The target is an HTH araC/xylS-type domain-containing protein from Bacteroides.

Target sequence: MLNDLNTNENRLDKALHYDGFSGFRDFINFHRLQYFKEQARLQKDLSVKELMFMSGFTSRSSFYRYFANVEKMSPGEYMDMLHAENK

Starting antibody Fv, with VH and VL each numbered sequentially: VH: QVQLVESGPALVKPTQTLTLTCSFSGFSLSNRRVGVSWIRQPPGKALEWLALIISRDIKFYSSSLKTRLTISKDTSKSQVVLTMTNMDPVDTATYYCARVLLSRSDRYDAIDLWGRGTLVTVSS VL: QPVLTQPPSASGTPGQRVTISCSGSSSNIGIFGVSWYQQVPGTAPKLLIYGNNERPSGVPDRFSGSKSATSASLAISGLQSEDEADYYCAAEDSSEIFELVFGGGTKLTVL

Backbone model:
Amino acid sequence: MLNDLNTNENRLDKALHYDGFSGFRDFINFHRLQYFKEQARLQKDLSVKELMFMSGFTSRSSFYRYFANVEKMSPGEYMDMLHAENK
Amino acid sequence: QVQLVESGPALVKPTQTLTLTCSFSGFSLSNRRVGVSWIRQPPGKALEWLALIISRDIKFYSSSLKTRLTISKDTSKSQVVLTMTNMDPVDTATYYCARVLLSRSDRYDAIDLWGRGTLVTVSS
Amino acid sequence: QPVLTQPPSASGTPGQRVTISCSGSSSNIGIFGVSWYQQVPGTAPKLLIYGNNERPSGVPDRFSGSKSATSASLAISGLQSEDEADYYCAAEDSSEIFELVFGGGTKLTVL
């Protein structure tokens, strides 16, 4: 599936700019982030490590940069805001 | 009693594959708040992290060694296995398995219990 | 060259306060909690501090940790002869899916 999407990326990028996304990767990362946040709220026992994998992020550096750019905090700070962390 | 014990060969020849088993008790890898990690320490040198396995069979590897490492678990036997391919004399080290306590936020994760370690010498 | 940099050695006399530094970056200490490990020669490491400044049960309160921006510090007050050991800081690093990084270690000598 990813290989097929990569071969058509230029056409999809143009369509996605009409929908307010800066490209295919921005579109994918937006939905990965929404899934991350939804599951973090619904399942109190999931960790950032589990949520990152479930959401389809495959690069921690890309994930942390994208998350910080959108949410203005780290994923760990976000989790602390949502729920008290047991130590 | 929570404990971890490493087992495997004390001597490995260059180019061979090392297989180490961590047998643990007092906790389960079905628990999302724990994981098992491997760490090594060459004689007289610093600690070096190798790999981590947590619940749902999620695995992490040292970026510098990931092509040589495979970590797996058998939850029913309370065991974690590490394999490391193409061993070289520079890989001579004490190898530890250890329990990692995992927080939701990744801000409080820590290795709270270490095995006693097993020395692996790579020599012809 | 280590991602986390510690002084290779430190020393003090019994009763003194000694600090051990750990220098990192915004990709590790700047984001993640710092843990500290004590290793008496010939033994496995032992957890002293996690989450920058938390002590697990059984660790004396003369061990304390702190963090400032991208650096961390372990302080040992009331130094005792049994504190002679190697000390390692550790933190996760966001440059990979998961990477745990140890400092190079600090050999503490009690004079």
């Amino acid at each position: 599936m990813l290989n097929d999407l990569n071969t058509n990326e230029n056409r999809l990028d143009k369509a996605l700019h009409y929908d307010g996304f800066s490209g295919f990767r921005d579109f994918i990362n937006f939905h990965r982030l929404q899934y991350f946040k939804e599951q973090a709220r619904l399942q109190k026992d999931l960790s950032v490590k589990e949520l990152m994998f479930m959401s389809g992020f495959t690069s921690r550096s890309s994930f942390y940069r994208y998350f910080a750019n959108v949410e203005k905090m780290s994923p760990g700070e976000y989790m602390d805001m949502l729920h008290a962390e047991n130590k | 009693q929570v404990q971890l014990v490493e087992s495997g060969p004390a001597l490995v020849k260059p180019t061979q594959t090392l297989t180490l088993t961590c047998s643990f008790s007092g906790f389960s890898l079905s628990n999302r708040r724990v994981g098992v990690s491997w760490i090594r320490q060459p004689p007289g040198k610093a600690l070096e992290w190798l790999a981590l396995i947590i619940s749902r069979d999620i695995k992490f590897y040292s970026s510098s060694l990931k092509t040589r490492l495979t970590i797996s678990k058998d939850t029913s036997k309370s065991q974690v296995v590490l394999t490391m391919t193409n061993m070289d004399p520079v890989d001579t080290a004490t190898y530890y398995c250890a329990r990692v306590l995992l927080s939701r936020s990744d801000r409080y994760d820590a290795i709270d219990l270490w095995g006693r370690g097993t020395l692996v010498t790579v020599s012809s | 060259q280590p991602v986390l940099t510690q002084p290779p050695s430190a020393s003090g006399t019994p009763g003194q306060r000694v600090t051990i530094s750990c220098s990192g970056s915004s990709s590790n200490i700047g984001i993640f909690g710092v843990s500290w490990y004590q290793q008496v020669p010939g033994t496995a490491p032992k957890l002293l501090i996690y989450g920058n400044n938390e002590r697990p049960s059984g660790v004396p309160d003369r061990f304390s940790g702190s963090k400032s921006a991208t650096s961390a510090s372990l302080a040992i007050s009331g130094l005792q002869s049994e504190d002679e050991a190697d000390y390692y800081c550790a933190a996760e690093d966001s440059s990979e899916i998961f990477e745990l990084v140890f400092g190079g270690g600090t050999k503490l000598t009690v004079l």

All structures and outcomes below are computed predictions, not measurements, and real binding may differ.

The first variant carries VH Ser105Leu, replacing a CDR-H3 serine that rests against target Gly76 and hydrogen-bonds to Asp80. It is predicted to bind far less tightly than the starting design, which remains the template. Leucine touches both residues but cannot form the hydrogen bond, suggesting that this site suits a small polar side chain.

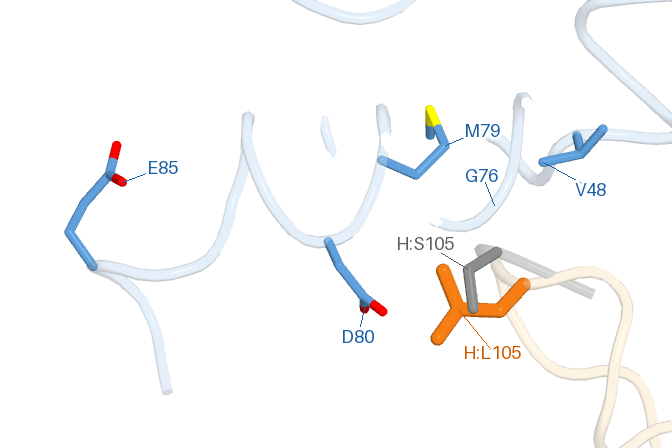
VH Ser105Leu near target Gly76 and Asp80, with the old side chain gray, the new one orange and target residues blue. Throughout, dashed lines are the polar contacts of just the one model drawn; the text counts only contacts that most of the models share.

VL Glu92Leu replaces a CDR-L3 glutamate that forms salt bridges with target Lys49 and Arg60. The modelled interaction is about as strong as the template's, and the swap is not kept. Leucine makes no stable target contact. The bridges may be dispensable because VH Asp106 also pairs with both basic residues.

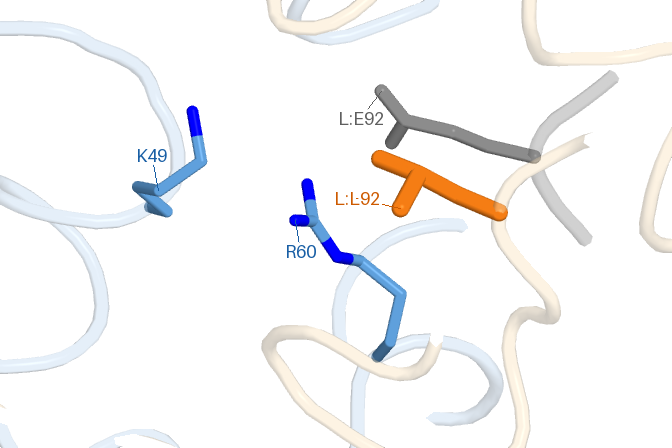
VL Glu92Leu with target Lys49 and Arg60.

VH Arg104Asn changes a CDR-H3 arginine that hydrogen-bonds to the target backbone at Ala40 and Lys44 and lies against Lys44 and Met79. Predicted binding deteriorates. Asparagine keeps the bond to target Lys44 and a main-chain bond to Val48 but loses Ala40 and Met79, probably because it is too short to reach them.

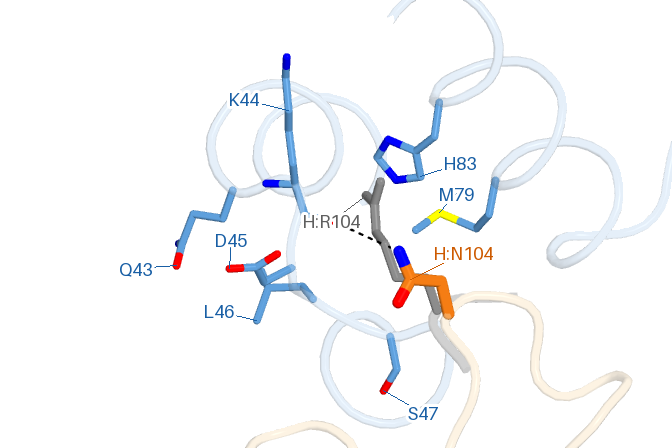
VH Arg104Asn with target Lys44 and Met79.

VL Ile97Asn replaces a CDR-L3 isoleucine that only grazes target Arg60. The variant is expected to be a better binder and becomes the template. Asparagine has no lasting target contact, so the contacts do not explain the gain. A polar residue may simply suit this peripheral position better.

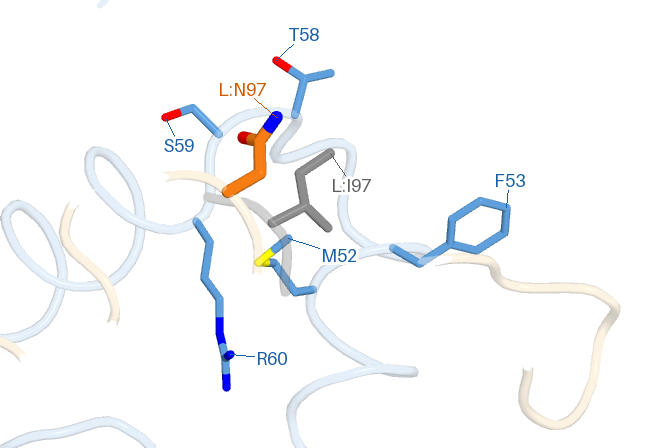
VL Ile97Asn with target Phe53, Ser59 and Arg60.

VL Glu99Asn removes a CDR-L3 charge that has no consistent contact with the target. The swap improves predicted affinity and joins VL Ile97Asn in the template. The new asparagine also stays clear of the target, while VH Arg32 gains a hydrogen bond to target Gln43 and VH Arg33 one to the Lys44 backbone. Some other contacts are lost, and the benefit is presumably indirect.

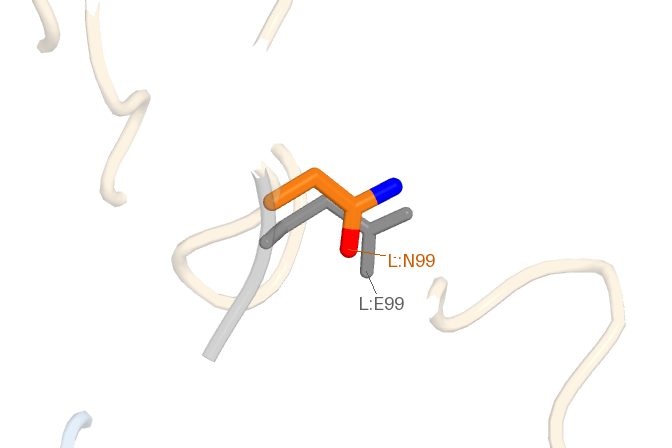
VL Glu99Asn, with no target residue close enough to draw.

VL Phe32Tyr adds a hydroxyl to a CDR-L1 ring that sits against target Tyr64. This variant is predicted to bind less tightly than the template. Tyrosine keeps that contact and adds packing and a hydrogen bond with target Arg60. Several VH contacts disappear, so accommodating the hydroxyl may disturb the fit elsewhere.

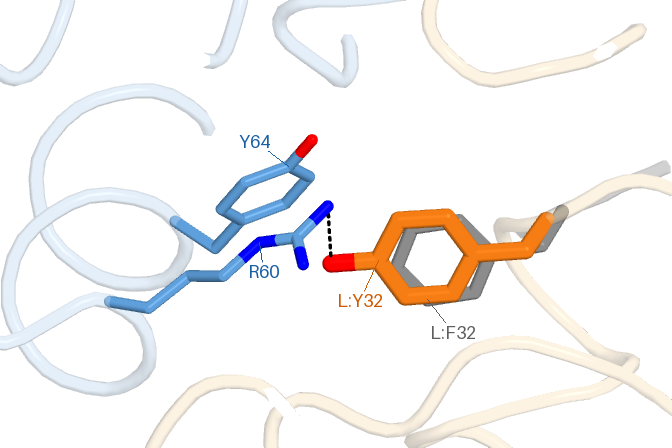
VL Phe32Tyr with target Arg60 and Tyr64.

VL Phe32Asn exchanges the same ring beside target Tyr64 for a small amide. Relative to the template, the computed interaction is weaker. Asparagine hardly reaches Tyr64. Together, the two swaps suggest that this position prefers a plain nonpolar ring.

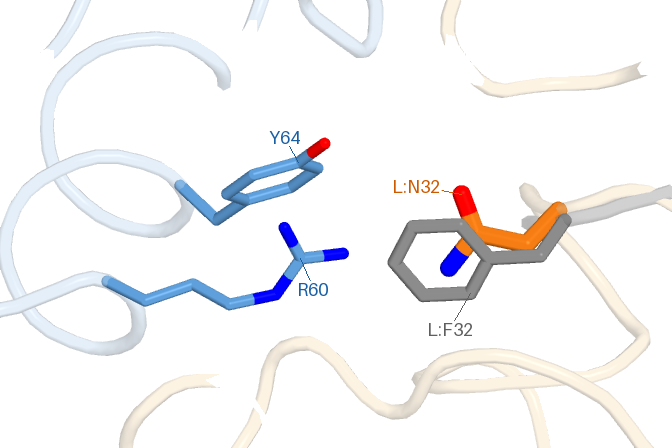
VL Phe32Asn with target Arg60 and Tyr64.

VH Leu52Trp enlarges a CDR-H2 residue that contacts target Lys49. Binding worsens in the prediction. Tryptophan still touches only Lys49, while nearby VH Arg56 loses its packing against target Glu50 and Met54. The larger ring may crowd the loop.

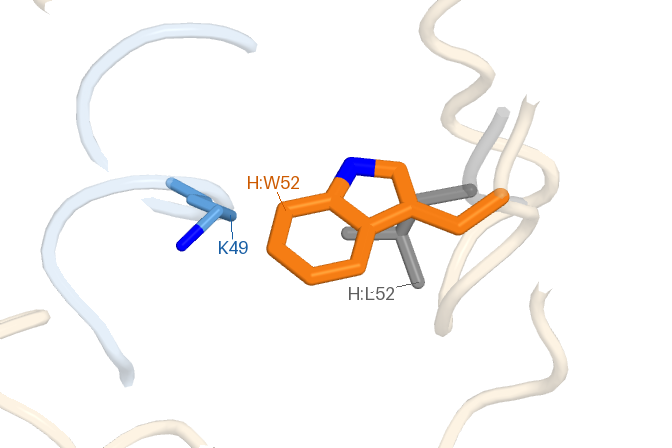
VH Leu52Trp with target Lys49.

VH Asp106Tyr replaces a CDR-H3 aspartate that forms salt bridges with target Lys49 and Arg60, hydrogen-bonds to Tyr64 and touches Val48. The result is expected to be a far poorer binder than the template. Tyrosine lies against target Val48 and Pro75 and makes none of those polar contacts. A large neutral ring seems ill suited to this basic site.

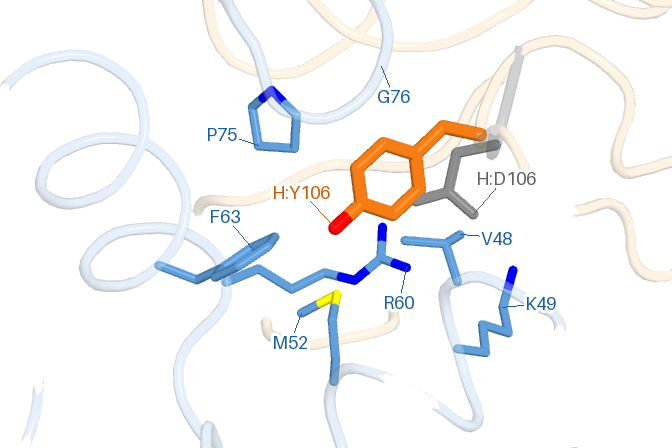
VH Asp106Tyr with target Val48, Lys49, Arg60 and Pro75.

VH Arg104Phe removes the arginine that, in the current template, bonds to the target backbone at Ala40 and Val48 and rests on Lys44 and Met79. The swap leaves predicted affinity about as it is and is not adopted. Phenylalanine loses the hydrogen bonds but contacts target Lys44, Met79, Leu82 and His83. This broader packing, which asparagine lacks, probably compensates.

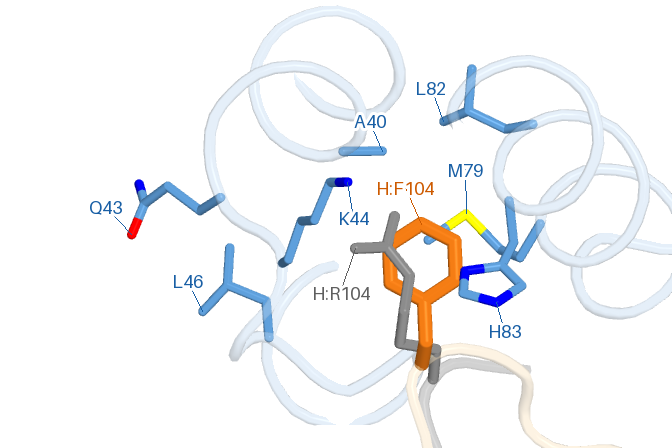
VH Arg104Phe with target Lys44, Met79, Leu82 and His83.

VH Asp106Phe puts a nonpolar ring in place of the aspartate that engages target Val48, Lys49, Arg60 and Tyr64. The variant is modelled as binding much less tightly than the template. Phenylalanine reaches target Val48, Met52, Phe63, Pro75 and Gly76. As with tyrosine, added packing apparently cannot replace a compact acid with polar partners.

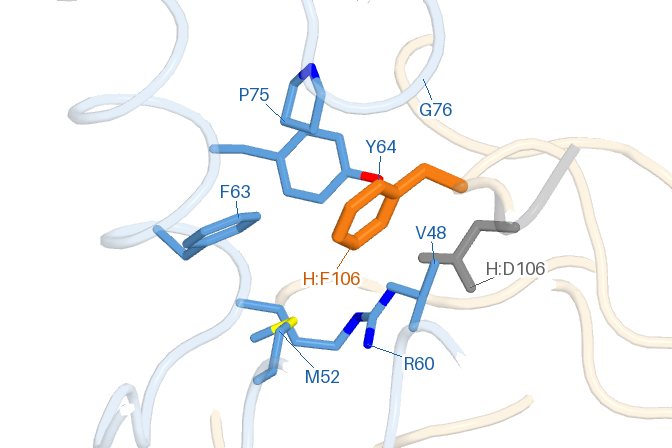
VH Asp106Phe with target Val48, Met52, Phe63 and Pro75.

VH Arg104His again replaces the arginine that contacts target Ala40, Lys44, Val48 and Met79. The predicted interaction is neither clearly stronger nor weaker, and the template stands. Histidine lies against target Met79 and His83. Both tolerated replacements keep Met79 whereas asparagine loses it, suggesting that this packing matters more than charge. VH Asp106 also loses both salt bridges here without an evident penalty, so the cost of its aromatic replacements may partly reflect their bulk.

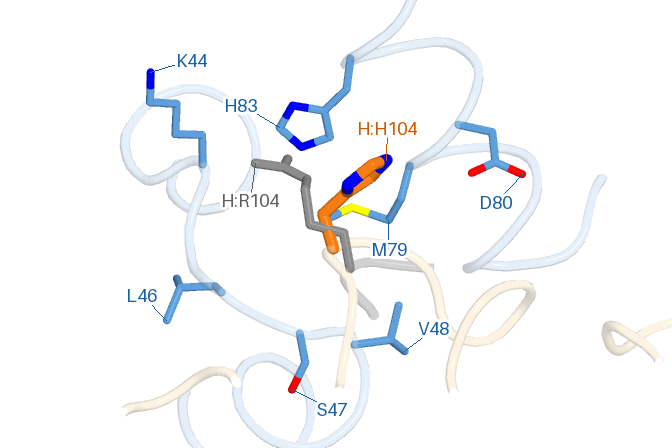
VH Arg104His with target Met79 and His83.

VH Ser55Arg lengthens a CDR-H2 residue that hydrogen-bonds to target Glu50. Computed binding holds steady, and the serine is retained. Arginine forms salt bridges with target Asp45 and Glu50 and bonds to the Asp45 backbone, but VH Arg32 loses its own bridge to Asp45 and its contacts with Gln43 and Leu46. The two arginines appear to compete for one acidic patch.

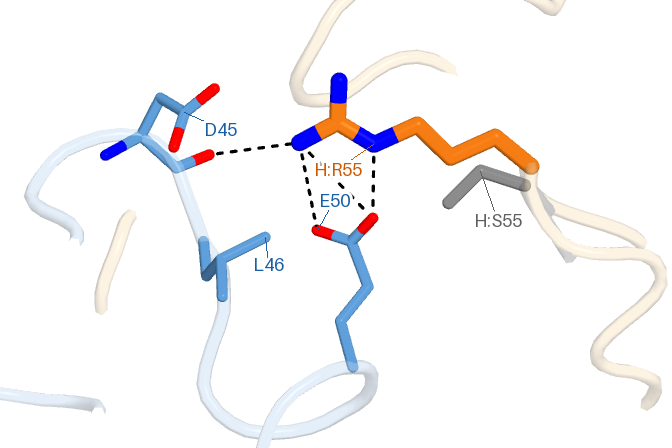
VH Ser55Arg with target Asp45, Leu46 and Glu50.

VL Glu92Tyr substitutes a ring for the glutamate paired with target Lys49 and Arg60. This is predicted to be a poorer binder than the template. Tyrosine loses both bridges and only brushes Lys49. Leucine loses them at little cost in an earlier template, so the ring's size may be the problem, although the changed background could contribute.

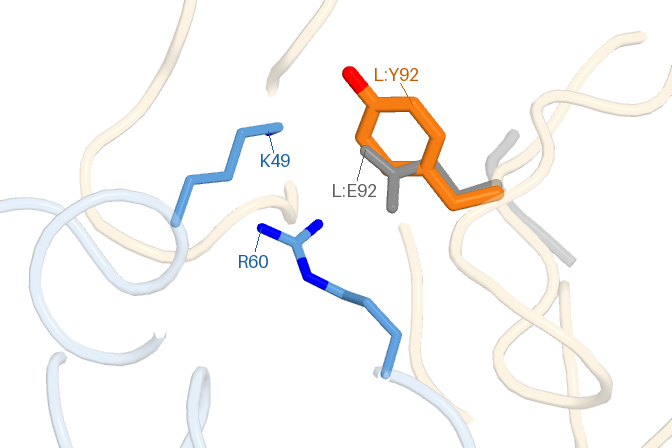
VL Glu92Tyr with target Lys49 and Arg60.

VH Arg107Asn shortens a CDR-H3 residue that lies along target Gly76 and Glu77 and forms a salt bridge with Asp80. The swap greatly weakens predicted affinity. Asparagine holds no stable target contact, and the antibody shifts on the target. The arginine's reach and charge probably anchor the loop to this acidic helix.

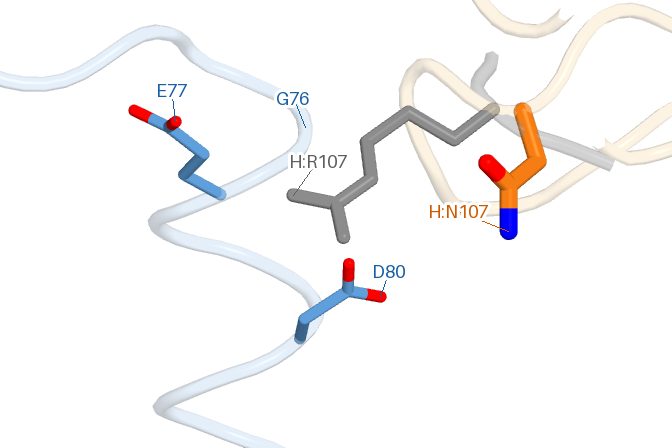
VH Arg107Asn with target Gly76, Glu77 and Asp80.

VH Ile58Met replaces a branched CDR-H2 side chain that rests against target Glu50 and Phe53. The variant is expected to bind less tightly than the template. Methionine keeps both contacts and adds target Lys49, but VH Leu52 loses that lysine, and VH Arg32 and Arg33 each lose a hydrogen bond. The longer, more flexible chain may unsettle the surrounding fit.

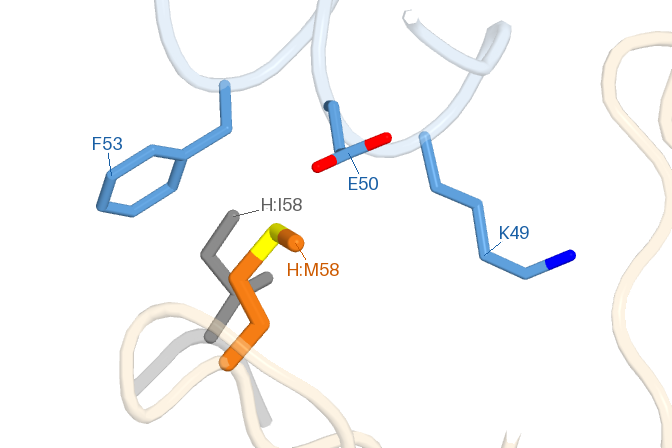
VH Ile58Met with target Lys49, Glu50 and Phe53.

The best design overall carries only VL Ile97Asn and VL Glu99Asn. It is predicted to bind far better than the starting design, and its interface is modelled with confidence.

Final sequence: VH: QVQLVESGPALVKPTQTLTLTCSFSGFSLSNRRVGVSWIRQPPGKALEWLALIISRDIKFYSSSLKTRLTISKDTSKSQVVLTMTNMDPVDTATYYCARVLLSRSDRYDAIDLWGRGTLVTVSS VL: QPVLTQPPSASGTPGQRVTISCSGSSSNIGIFGVSWYQQVPGTAPKLLIYGNNERPSGVPDRFSGSKSATSASLAISGLQSEDEADYYCAAEDSSENFNLVFGGGTKLTVL

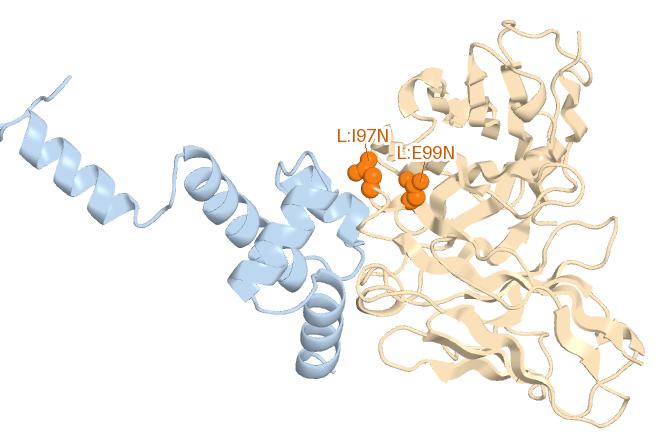
The final complex, with the target pale blue, the binder pale orange and the side chains changed by VL Ile97Asn and VL Glu99Asn as orange spheres.

The predictions favor a binder anchored through CDR-H3. It has a small hydrogen-bonding residue at VH 105 and a long basic one at VH 107, both facing target Asp80, and a compact acid at VH 106 facing target Lys49, Arg60 and Tyr64. VH 104 accepts arginine, phenylalanine or histidine, all of which reach target Met79. Around this core, the predictions prefer leucine at VH 52, isoleucine at VH 58 and phenylalanine at VL 32 for packing, and neutral asparagines at VL 97 and VL 99, which make no lasting target contact.

The models disfavor aromatic rings at VH 52, VH 106 and VL 92, leucine at VH 105, and shortening VH 104 or VH 107 to asparagine. Extra contacts alone bring no predicted gain when they displace existing ones, as with an added arginine at target Asp45 and Glu50, which VH Arg32 already engages.